The site on Maturase K posed a problem of mixed chemistry. Its strands and loops present aliphatic and aromatic side chains right beside hydroxyls, amides and charges, so a binder has to cover greasy surface without leaving polar groups buried and unpaired.

Target sequence: MESSRGSSSKAQSRHRRSIRLEEQNHDYRRNYLPFTISSSFYNIVHVHRFTTIDTISTLIKHFESCYRYSIDIESDRFTYELSLIQVLSIPQHLPSFIVLFEINHLPPSDSLLMGKIKLLFSLLFRLGNIIFSWGPMSEELKSAVEMNLFTWPVPCIIIRYAR

Starting design, an 87-residue minibinder: SRKMRRRLKMIIKGIKKAIKKAKKRIKEVDEDSDDDKKRKEELKVYLEQLKQLLEKVKEALKTGKVTSTEAFLYMMLFLHLDSKISE

A model of the two together, with the target as the first chain:
């Protein structure tokens, strides 16, 4: 089914057209087509030691104009150590960014790239932002705080989904 | 996984609430002006998109075939539509 307005509404099964199988091929096809998330709605960016400065600069510019995000954390299955921080931006106008911080593959702490990565975290957690999370972020992000990616507690508002 | 199943269930719960909100707002919009008629049609579009998203997320929960990125995309679309309905 089309994601935008159907022509004059799909509810136009044309009630008065009782036994009509009018446009069955068109209506059934359009109504039963699976919903597909267009790649134009999002950009996926991996952040690690090989991420270019141009890419980070694009993310910084986006975070400067975005105030709502969702965060999810993945840990190593065997060591239980933090391995991935996933950040979804929720901008007023699409596209969104899905930013994958590969914690075990970040650049050296004294690099220009690491400085810009830390700037991204400061923008993410800045006062006035709203962050949605699935779990207790203080526990899940402890390793990132220990790596000096940002300080805890953060000034933004955190709202947990699991309620 | 168990973690993913819980996330999909919470997205479904959120979408259902947004659908109820959209239906209520559609009933509350007056038809006195062109702006009101335009807003009502916008809300109907958002409602249909939420219904489609709901069915997609329900299927993902049933089959268990969903990646973490896909779940984020479902979350993003839900939050975007909910924001548009609340404007």
């Amino acid at each position: 089914m089309e994601s935008s307005r159907g022509s004059s509404s799909k509810a136009q099964s044309r009630h008065r057209r009782s036994i009509r199988l009018e446009e069955q091929n068109h209506d059934y096809r359009r109504n039963y087509l699976p919903f597909t998330i267009s790649s134009s709605f999002y950009n996926i960016v991996h952040v690690h030691r090989f991420t270019t400065i141009d890419t980070i600069s694009t993310l910084i510019k986006h975070f400067e104009s975005c105030y709502r995000y969702s965060i999810d954390i993945e840990s190593d299955r065997f060591t239980y150590e933090l391995s991935l921080i996933q950040v979804l931006s929720i901008p007023q106008h699409l596209p969104s960014f899905i930013v994958l911080f590969e914690i075990n593959h970040l650049p050296p702490s004294d690099s220009l790239l690491m400085g810009k990565i830390k700037l991204l975290f400061s923008l993410l957690f800045r006062l006035g932002n709203i962050i949605f999370s699935w779990g207790p972020m203080s526990e899940e992000l402890k390793s990132a705080v220990e790596m000096n990616l940002f300080t805890w507690p953060v000034p933004c508002i955190i709202i947990r989904y699991a309620r | 996984s168990r973690k993913m199943r819980r996330r999909l269930k919470m997205i479904i719960k959120g979408i259902k609430k947004a659908i109820k909100k959209a239906k209520k707002r559609i009933k509350e919009v007056d038809e006195d002006s062109d702006d009101d008629k335009k807003r009502k049609e916008e809300l109907k579009v958002y409602l249909e998109q939420l219904k489609q998203l709901l069915e997609k997320v329900k299927e993902a929960l049933k089959t268990g075939k969903v990646t973490s990125t896909e779940a984020f995309l479902y979350m993003m679309l839900f939050l975007h539509l909910d924001s548009k309905i609340s404007e």

All structures and effects on binding described here were computed, and none was measured in an experiment.

The starting binder met the target mainly through its third helix. Its first helix reached target Asp72 and Trp134, and its second lay against target Phe35. Each trial was built on, and compared with, the best design up to that point, called the template.

## Trial 1: His80 and Ser83

The third helix received tryptophan in place of His80 and tryptophan in place of Ser83. The histidine had rested on target Leu94, while the serine had only grazed target Arg68. The variant was predicted to bind far better and became the template.

In a shifted pose, Trp80 lay against target Leu33, Ile90 and Leu94 and hydrogen-bonded to the backbone of target Pro91. Trp83 covered target Arg68, Ile90, Pro91 and Gln92, and binder Lys84 gained a hydrogen bond to that glutamine's backbone. The broad rings probably helped by burying this loop, though their shares could not be separated.

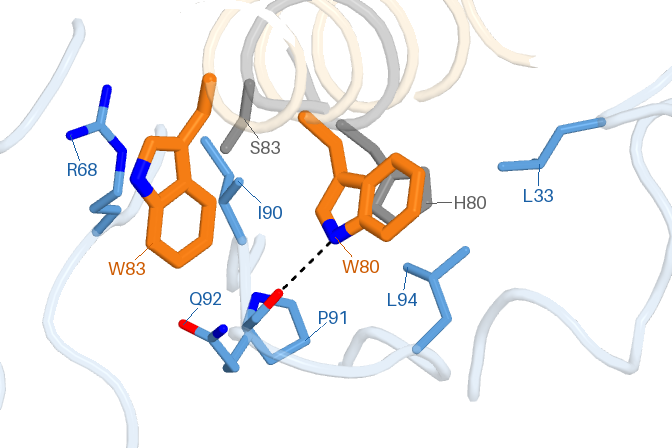
Tryptophan in place of His80 and of Ser83, with old side chains gray, new ones orange, and target residues including Arg68, Ile90, Pro91 and Leu94 blue. Dashes in these pictures mark polar contacts in a single prediction; the text goes by what most predictions agree on, which may be fewer bonds.

## Trial 2: Trp83

The change was leucine in place of Trp83, whose ring had spanned target Arg68, Ile90, Pro91 and Gln92. The modelled interaction got weaker, and tryptophan stayed. Leucine reached only the arginine, suggesting that a hydrophobic side chain here also needed the breadth to cover the loop.

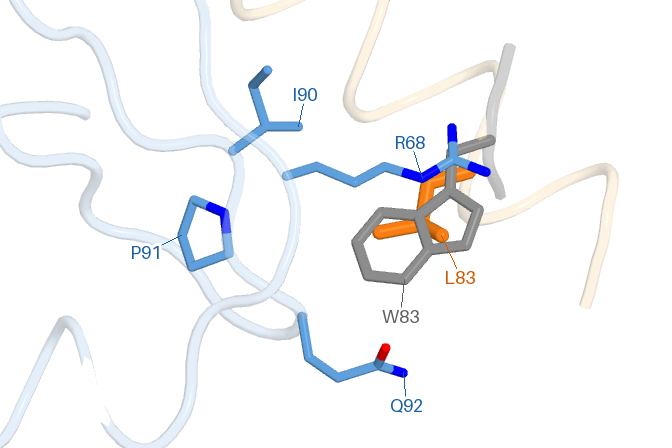
Leucine in place of Trp83, with target Arg68, Ile90, Pro91 and Gln92.

## Trial 3: Met10 and Leu79

This trial combined aspartate in place of Met10 with lysine in place of Leu79. The methionine had touched target Trp134, Tyr161 and Ala162, and the leucine target Ile90, Phe132 and Tyr161. Predicted binding was worse, so neither change was kept.

Asp10 merely brushed target Trp134 and Ala162, and Lys79 held the aromatic contacts but lost target Ile90. Both changes put a charge against largely nonpolar surface, where the cost of shedding water may have gone unpaid.

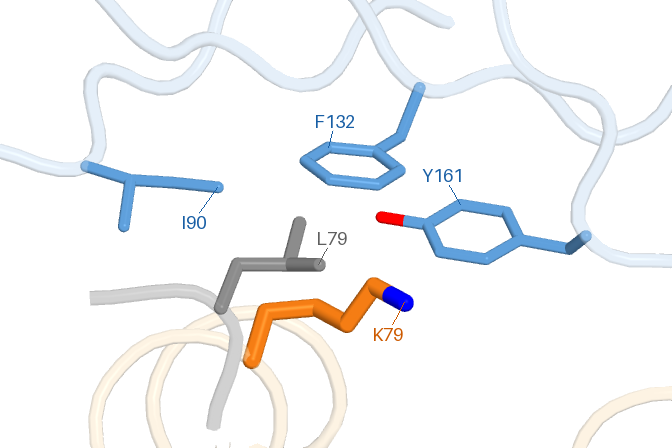
Lysine in place of Leu79, with target Ile90, Phe132 and Tyr161.

## Trial 4: Phe72

Tyrosine in place of Phe72 added a hydroxyl to a third-helix ring that had sat on target Ser70, Ile71, Asp72, Gln86 and Leu88. The design was predicted to bind about as well as the template, which was retained.

The pose moved, and tyrosine hydrogen-bonded to the side chain and backbone of target Asp72. It still touched target Gln86 but left Ser70, Ile71 and Leu88, so gains and losses may have cancelled.

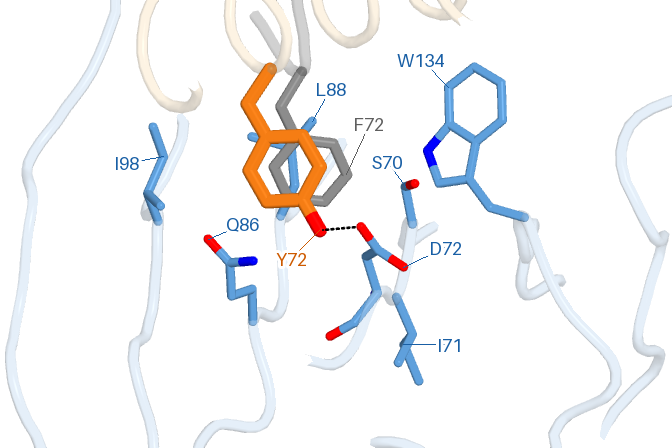
Tyrosine in place of Phe72, with target residues including Ser70, Asp72, Gln86 and Leu88.

## Trial 5: Phe78 and Lys84

Isoleucine in place of Phe78 came with leucine in place of Lys84. The ring had leaned on target Tyr161, and the lysine had hydrogen-bonded to the backbone of target Gln92. Together they weakened the modelled interaction and were dropped.

Neither new side chain kept a lasting contact in the altered pose. The missing aromatic packing, the missing hydrogen bond or both could have been responsible.

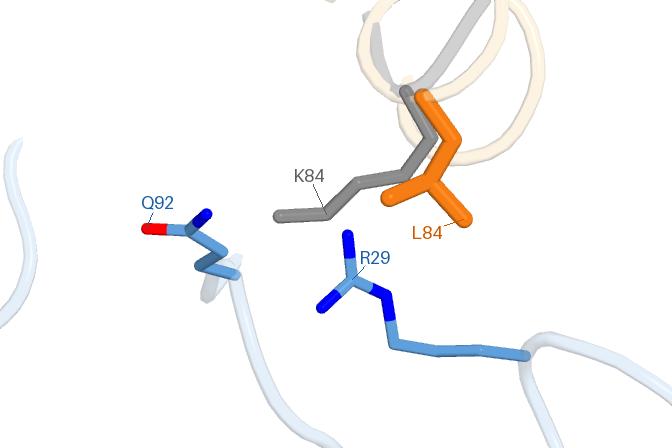
Leucine in place of Lys84, with target Arg29 and Gln92.

## Trial 6: Met75 and Met76

The middle of the third helix took phenylalanine in place of Met75 and asparagine in place of Met76. The former methionine had contacted target Trp134 and Tyr161, the latter target Leu88 and Ser96. This design was predicted to bind better, and both changes entered the template.

As the binder resettled, Phe75 kept the old partners and added target Ser70 and Phe132. Asn76 stayed against target Leu88 and hydrogen-bonded to its backbone and to target Ser70, while binder Thr69 gained a bond to target Gln86. A ring among aromatics and an amide beside polar strand groups were both plausible contributors.

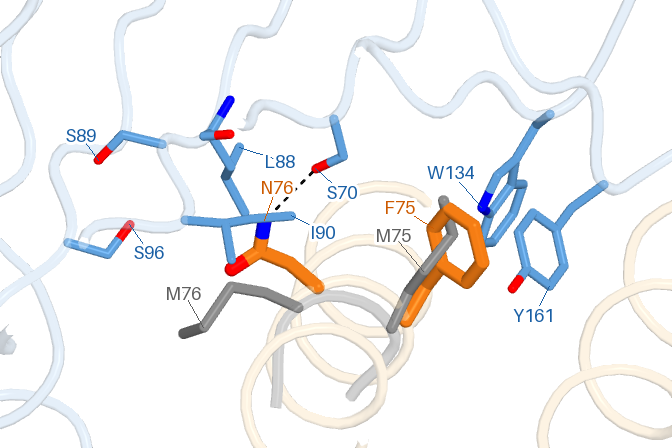
Phenylalanine in place of Met75 and asparagine in place of Met76, with target residues including Ser70, Leu88, Trp134 and Tyr161.

## Trial 7: Gln52

Glutamate in place of Gln52 put a charge at a second-helix position that had no persistent target contact in the template. Predicted binding was essentially unchanged, and the template stood.

The glutamate also stayed clear of the target, which probably explained the indifference. Binder Asn76 lost its bond to the backbone of target Leu88 without evident cost.

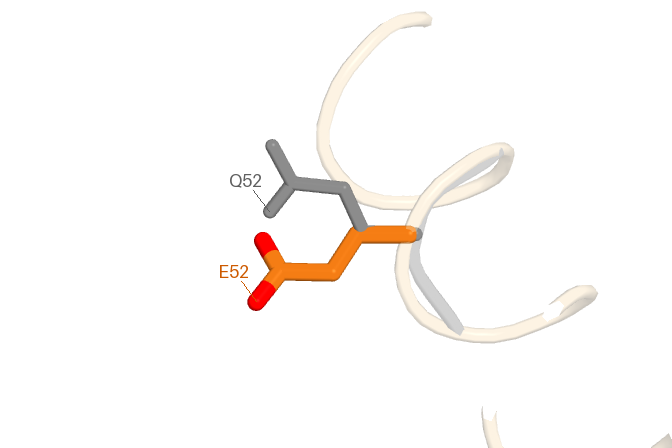
Glutamate in place of Gln52, with the old binder laid onto the new pose and no target residue near enough to draw.

## Trial 8: Glu48 and Trp83

The changes were threonine in place of Glu48, which had not engaged the target, and histidine in place of Trp83, which had covered target Arg68 and the loop from Ile90 to Gln92. The modelled interaction got much weaker, and the pair was discarded.

Thr48 made no stable contact, and His83 retained only the arginine. The pose shifted, and binder Lys84 no longer rested against target Gln92. As with leucine at position 83, uncovering the loop seemed the likeliest cause, although the threonine could not be excluded.

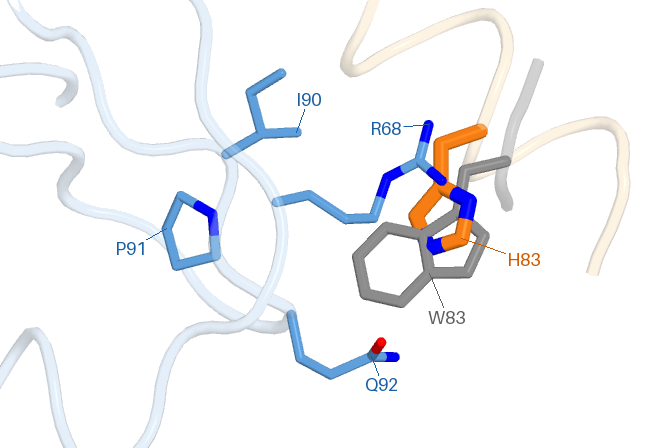
Histidine in place of Trp83, with target Arg68, Ile90, Pro91 and Gln92.

## Trial 9: Glu48 and Asn76

Aspartate in place of Glu48, off the interface, accompanied phenylalanine in place of Asn76, whose amide had bonded to target Ser70 and the Leu88 backbone. The variant was predicted to bind worse and was set aside.

Asp48 remained unengaged. Phe76 touched target Leu88, Ile90 and Ser96 but could not supply the hydrogen bonds, and the extra packing may have been a poor exchange for them.

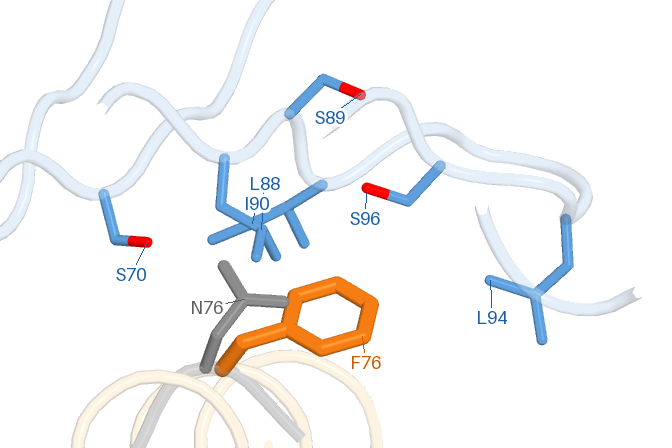
Phenylalanine in place of Asn76, with target residues including Ser70, Leu88, Ile90 and Ser96.

## Trial 10: Leu73 and Lys84

This trial paired phenylalanine in place of Leu73 with tyrosine in place of Lys84. The leucine had nestled against target Phe35 and Tyr42, and the lysine had held target Gln92. Predicted binding was far worse, leaving the template as it was.

Phe73 moved to target Ile98, while Tyr84 met target Leu94 and bonded to the Pro91 backbone. The displaced binder gained contacts elsewhere but lost the bond from its Thr69 to target Gln86. Either ring might have pushed the helix into a less favorable seat.

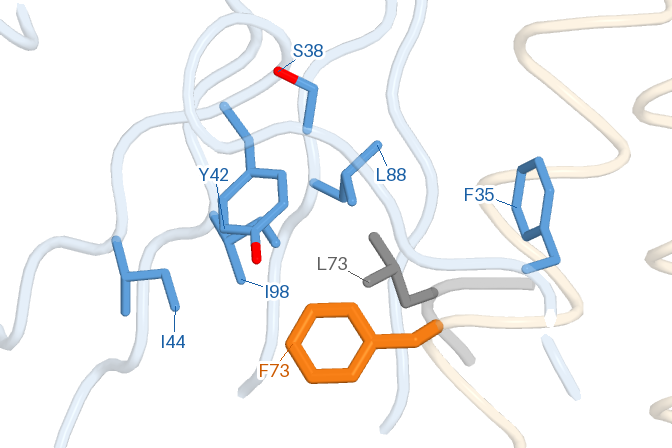
Phenylalanine in place of Leu73, with target residues including Phe35, Tyr42 and Ile98.

## Trial 11: Glu48 and Glu87

Serine in place of Glu48 was tested with histidine in place of Glu87. Only the latter glutamate, at the binder's C-terminus, had held a partner, hydrogen-bonding to target Gln92. The interaction got weaker in the model, so both glutamates stayed.

Neither replacement settled on the target, and binder Lys84 lost its packing against target Gln92. A looser hold on that glutamine was a reasonable explanation.

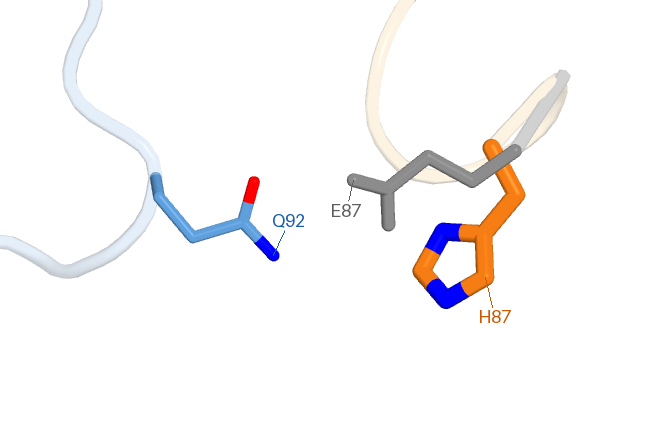
Histidine in place of Glu87, with target Gln92.

## Trial 12: Ser68 and Glu87

The binder received alanine in place of Ser68 and arginine in place of Glu87. At opposite ends of the third helix, these residues had hydrogen-bonded to target Glu74 and Gln92, respectively. The result was predicted to bind worse and was not carried forward.

Both bonds disappeared, and neither new residue found a steady partner. Alanine lacks a hydroxyl and arginine cannot stand in as an acceptor, so either change may have released a polar anchor.

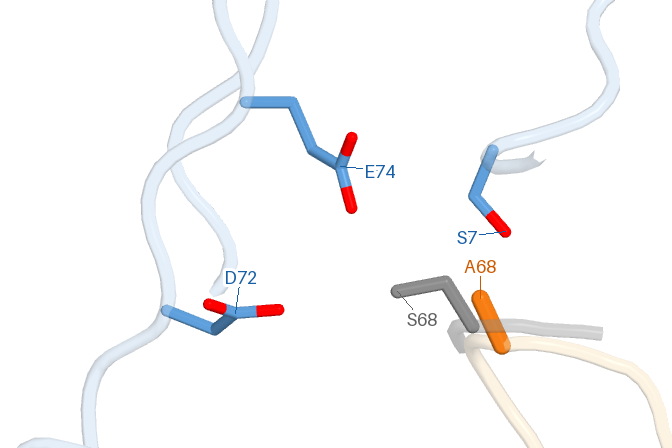
Alanine in place of Ser68, with target Ser7, Asp72 and Glu74.

## Trial 13: Leu53 and Asn76

Tryptophan in place of Leu53, a second-helix residue then free of stable target contact, came with leucine in place of Asn76, the hydrogen-bond partner of target Ser70 and Leu88. The modelled interaction weakened, and the template was kept.

Trp53 found no partner, while Leu76 lay against target Leu88 and Ser96 without hydrogen bonds. Suspicion fell on position 76, though this pair alone could not settle it.

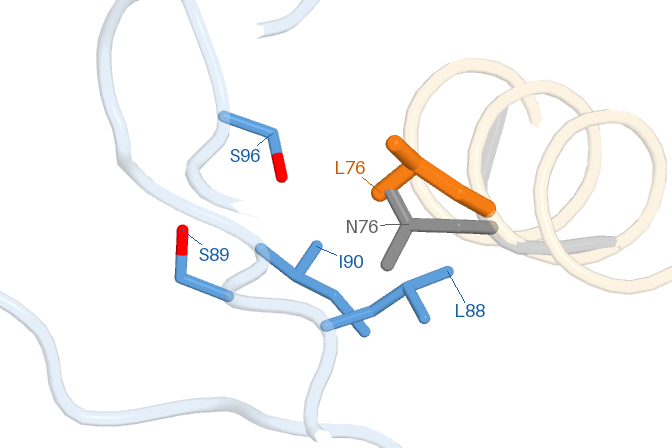
Leucine in place of Asn76, with the old binder laid onto the new pose beside target Leu88, Ser89, Ile90 and Ser96.

## Trial 14: Asn76

Leucine in place of Asn76 was next made alone, removing the amide that had bonded to target Ser70 and the Leu88 backbone. This variant was predicted to bind worse, and asparagine remained.

Leucine touched target Phe41, Leu88 and Ser96, and binder Thr69 lost its bond to target Gln86. Because leucine resembles asparagine in shape, the comparison suggested that polarity mattered here, consistent with the phenylalanine variant.

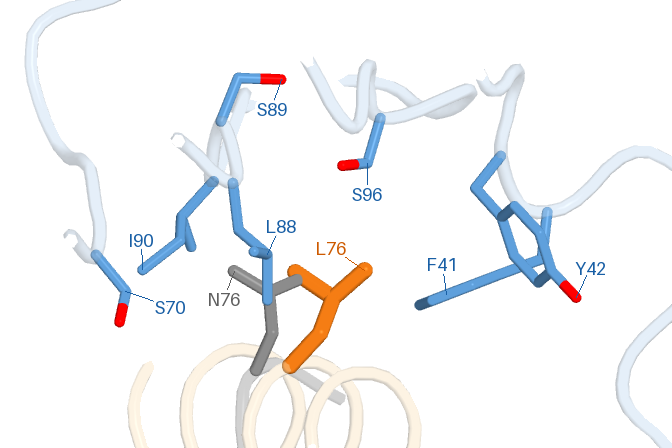
Leucine in place of Asn76, with target residues including Phe41, Ser70, Leu88 and Ser96.

## Trial 15: Phe72

Alanine in place of Phe72 removed a ring that had contacted target Ser70, Ile71, Asp72, Gln86, Leu88 and Trp134. The modelled interaction got much stronger, and this design became the template.

Ala72 touched only target Leu88. In the new pose, binder Ser68 gained a hydrogen bond to target Gln86 and binder Met10 reached target Ala162, although binder Asn76 lost its bond to the target Leu88 backbone. The contacts alone did not explain so large a gain. Possibly the ring had crowded a partly polar patch, and a methyl group let the helix sit more comfortably.

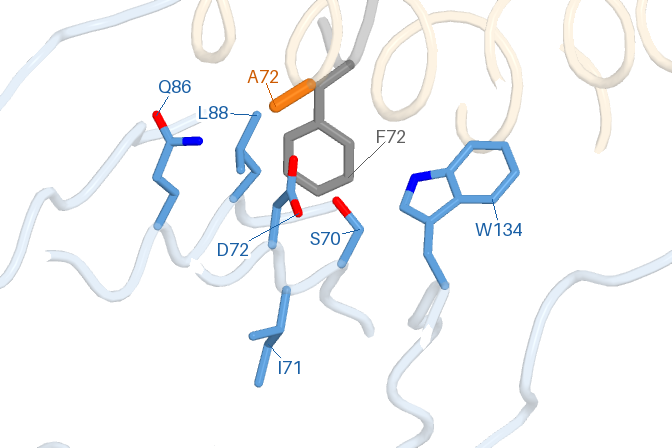
Alanine in place of Phe72, with target Ser70, Ile71, Asp72, Gln86, Leu88 and Trp134.

## Trial 16: Gln52 and Leu79

Methionine in place of Gln52 was combined with phenylalanine in place of Leu79. In this template the glutamine had touched target Phe35, and the leucine target Ile90 and Phe132. The design was predicted to bind far worse, and neither change was adopted.

The pose changed, with Met52 moving to target Leu33 and Phe79 adding target Ser70 and Tyr161. These contacts gave no clear reason for the loss, though the larger ring may have disturbed the seating of the helix.

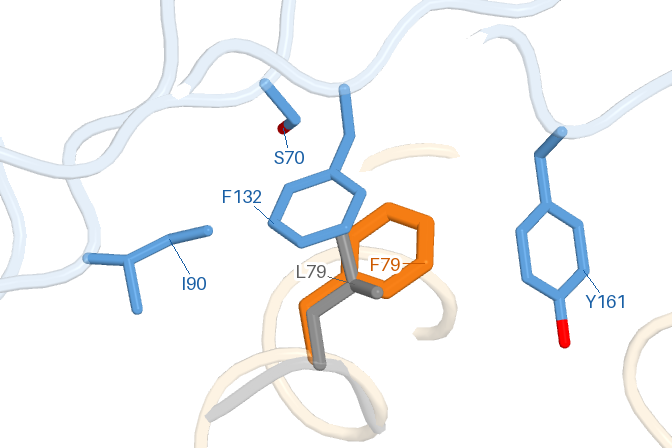
Phenylalanine in place of Leu79, with the old binder laid onto the new pose beside target Ser70, Ile90, Phe132 and Tyr161.

## Trial 17: Tyr74

The change was isoleucine in place of Tyr74, which had leaned from the third helix onto target Ile37. The modelled interaction held about level, and tyrosine was retained. After a shift in pose, isoleucine met target Phe35 instead, apparently trading one nonpolar contact for a comparable one.

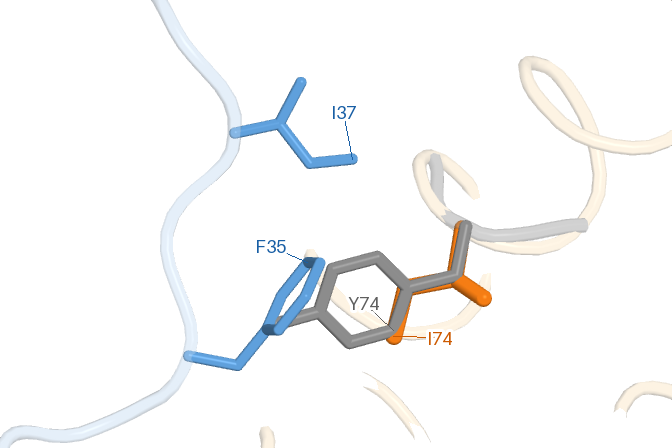
Isoleucine in place of Tyr74, with the old binder laid onto the new pose beside target Phe35 and Ile37.

## The resulting design

The best design was that of trial 15, which differed from the start by carrying Ala72, Phe75, Asn76, Trp80 and Trp83. It was predicted to bind far better than the starting design, and its interface was modelled with confidence.

Final sequence: SRKMRRRLKMIIKGIKKAIKKAKKRIKEVDEDSDDDKKRKEELKVYLEQLKQLLEKVKEALKTGKVTSTEAALYFNLFLWLDWKISE

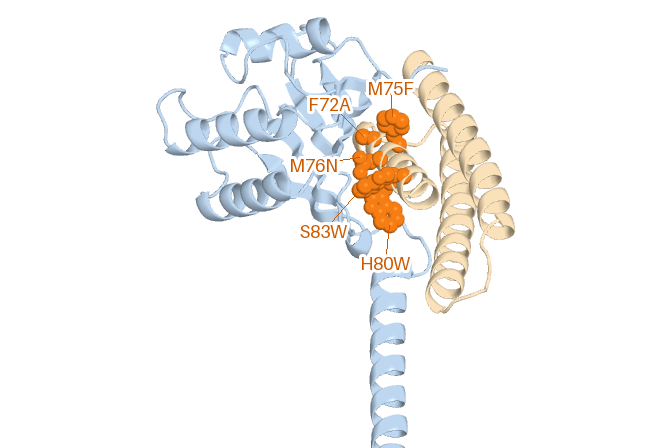
The whole final complex, with the target pale blue, the binder pale orange, and side chains that differ from the start as orange spheres.

## What the target wants

The predictions favored an interface carried by the binder's third helix, with tryptophans at 80 and 83 over the target loop from Ile90 to Leu94. They also favored a small residue at 72 and a hydrogen-bonding amide at 76, which in the final model bonded to target Ser70 and the Ser89 backbone. Single changes supported the choices at 72, 76 and 83, whereas Trp80, and Phe75 among target Phe132, Trp134 and Tyr161, were tested only in pairs.

Paired changes likewise argued for keeping the binder's Met10, Leu73, Phe78 and Leu79 on nonpolar surface, and its Ser68, Lys84 and Glu87 as polar anchors. The salt bridge from binder Arg7 to target Asp72 was present at start and finish but went untested. The predictions discouraged smaller side chains at 83, bulky rings at 72 and purely hydrocarbon side chains at 76, and, less certainly, charges at 10 and 79 or aromatic rings at 73, 79 and 84.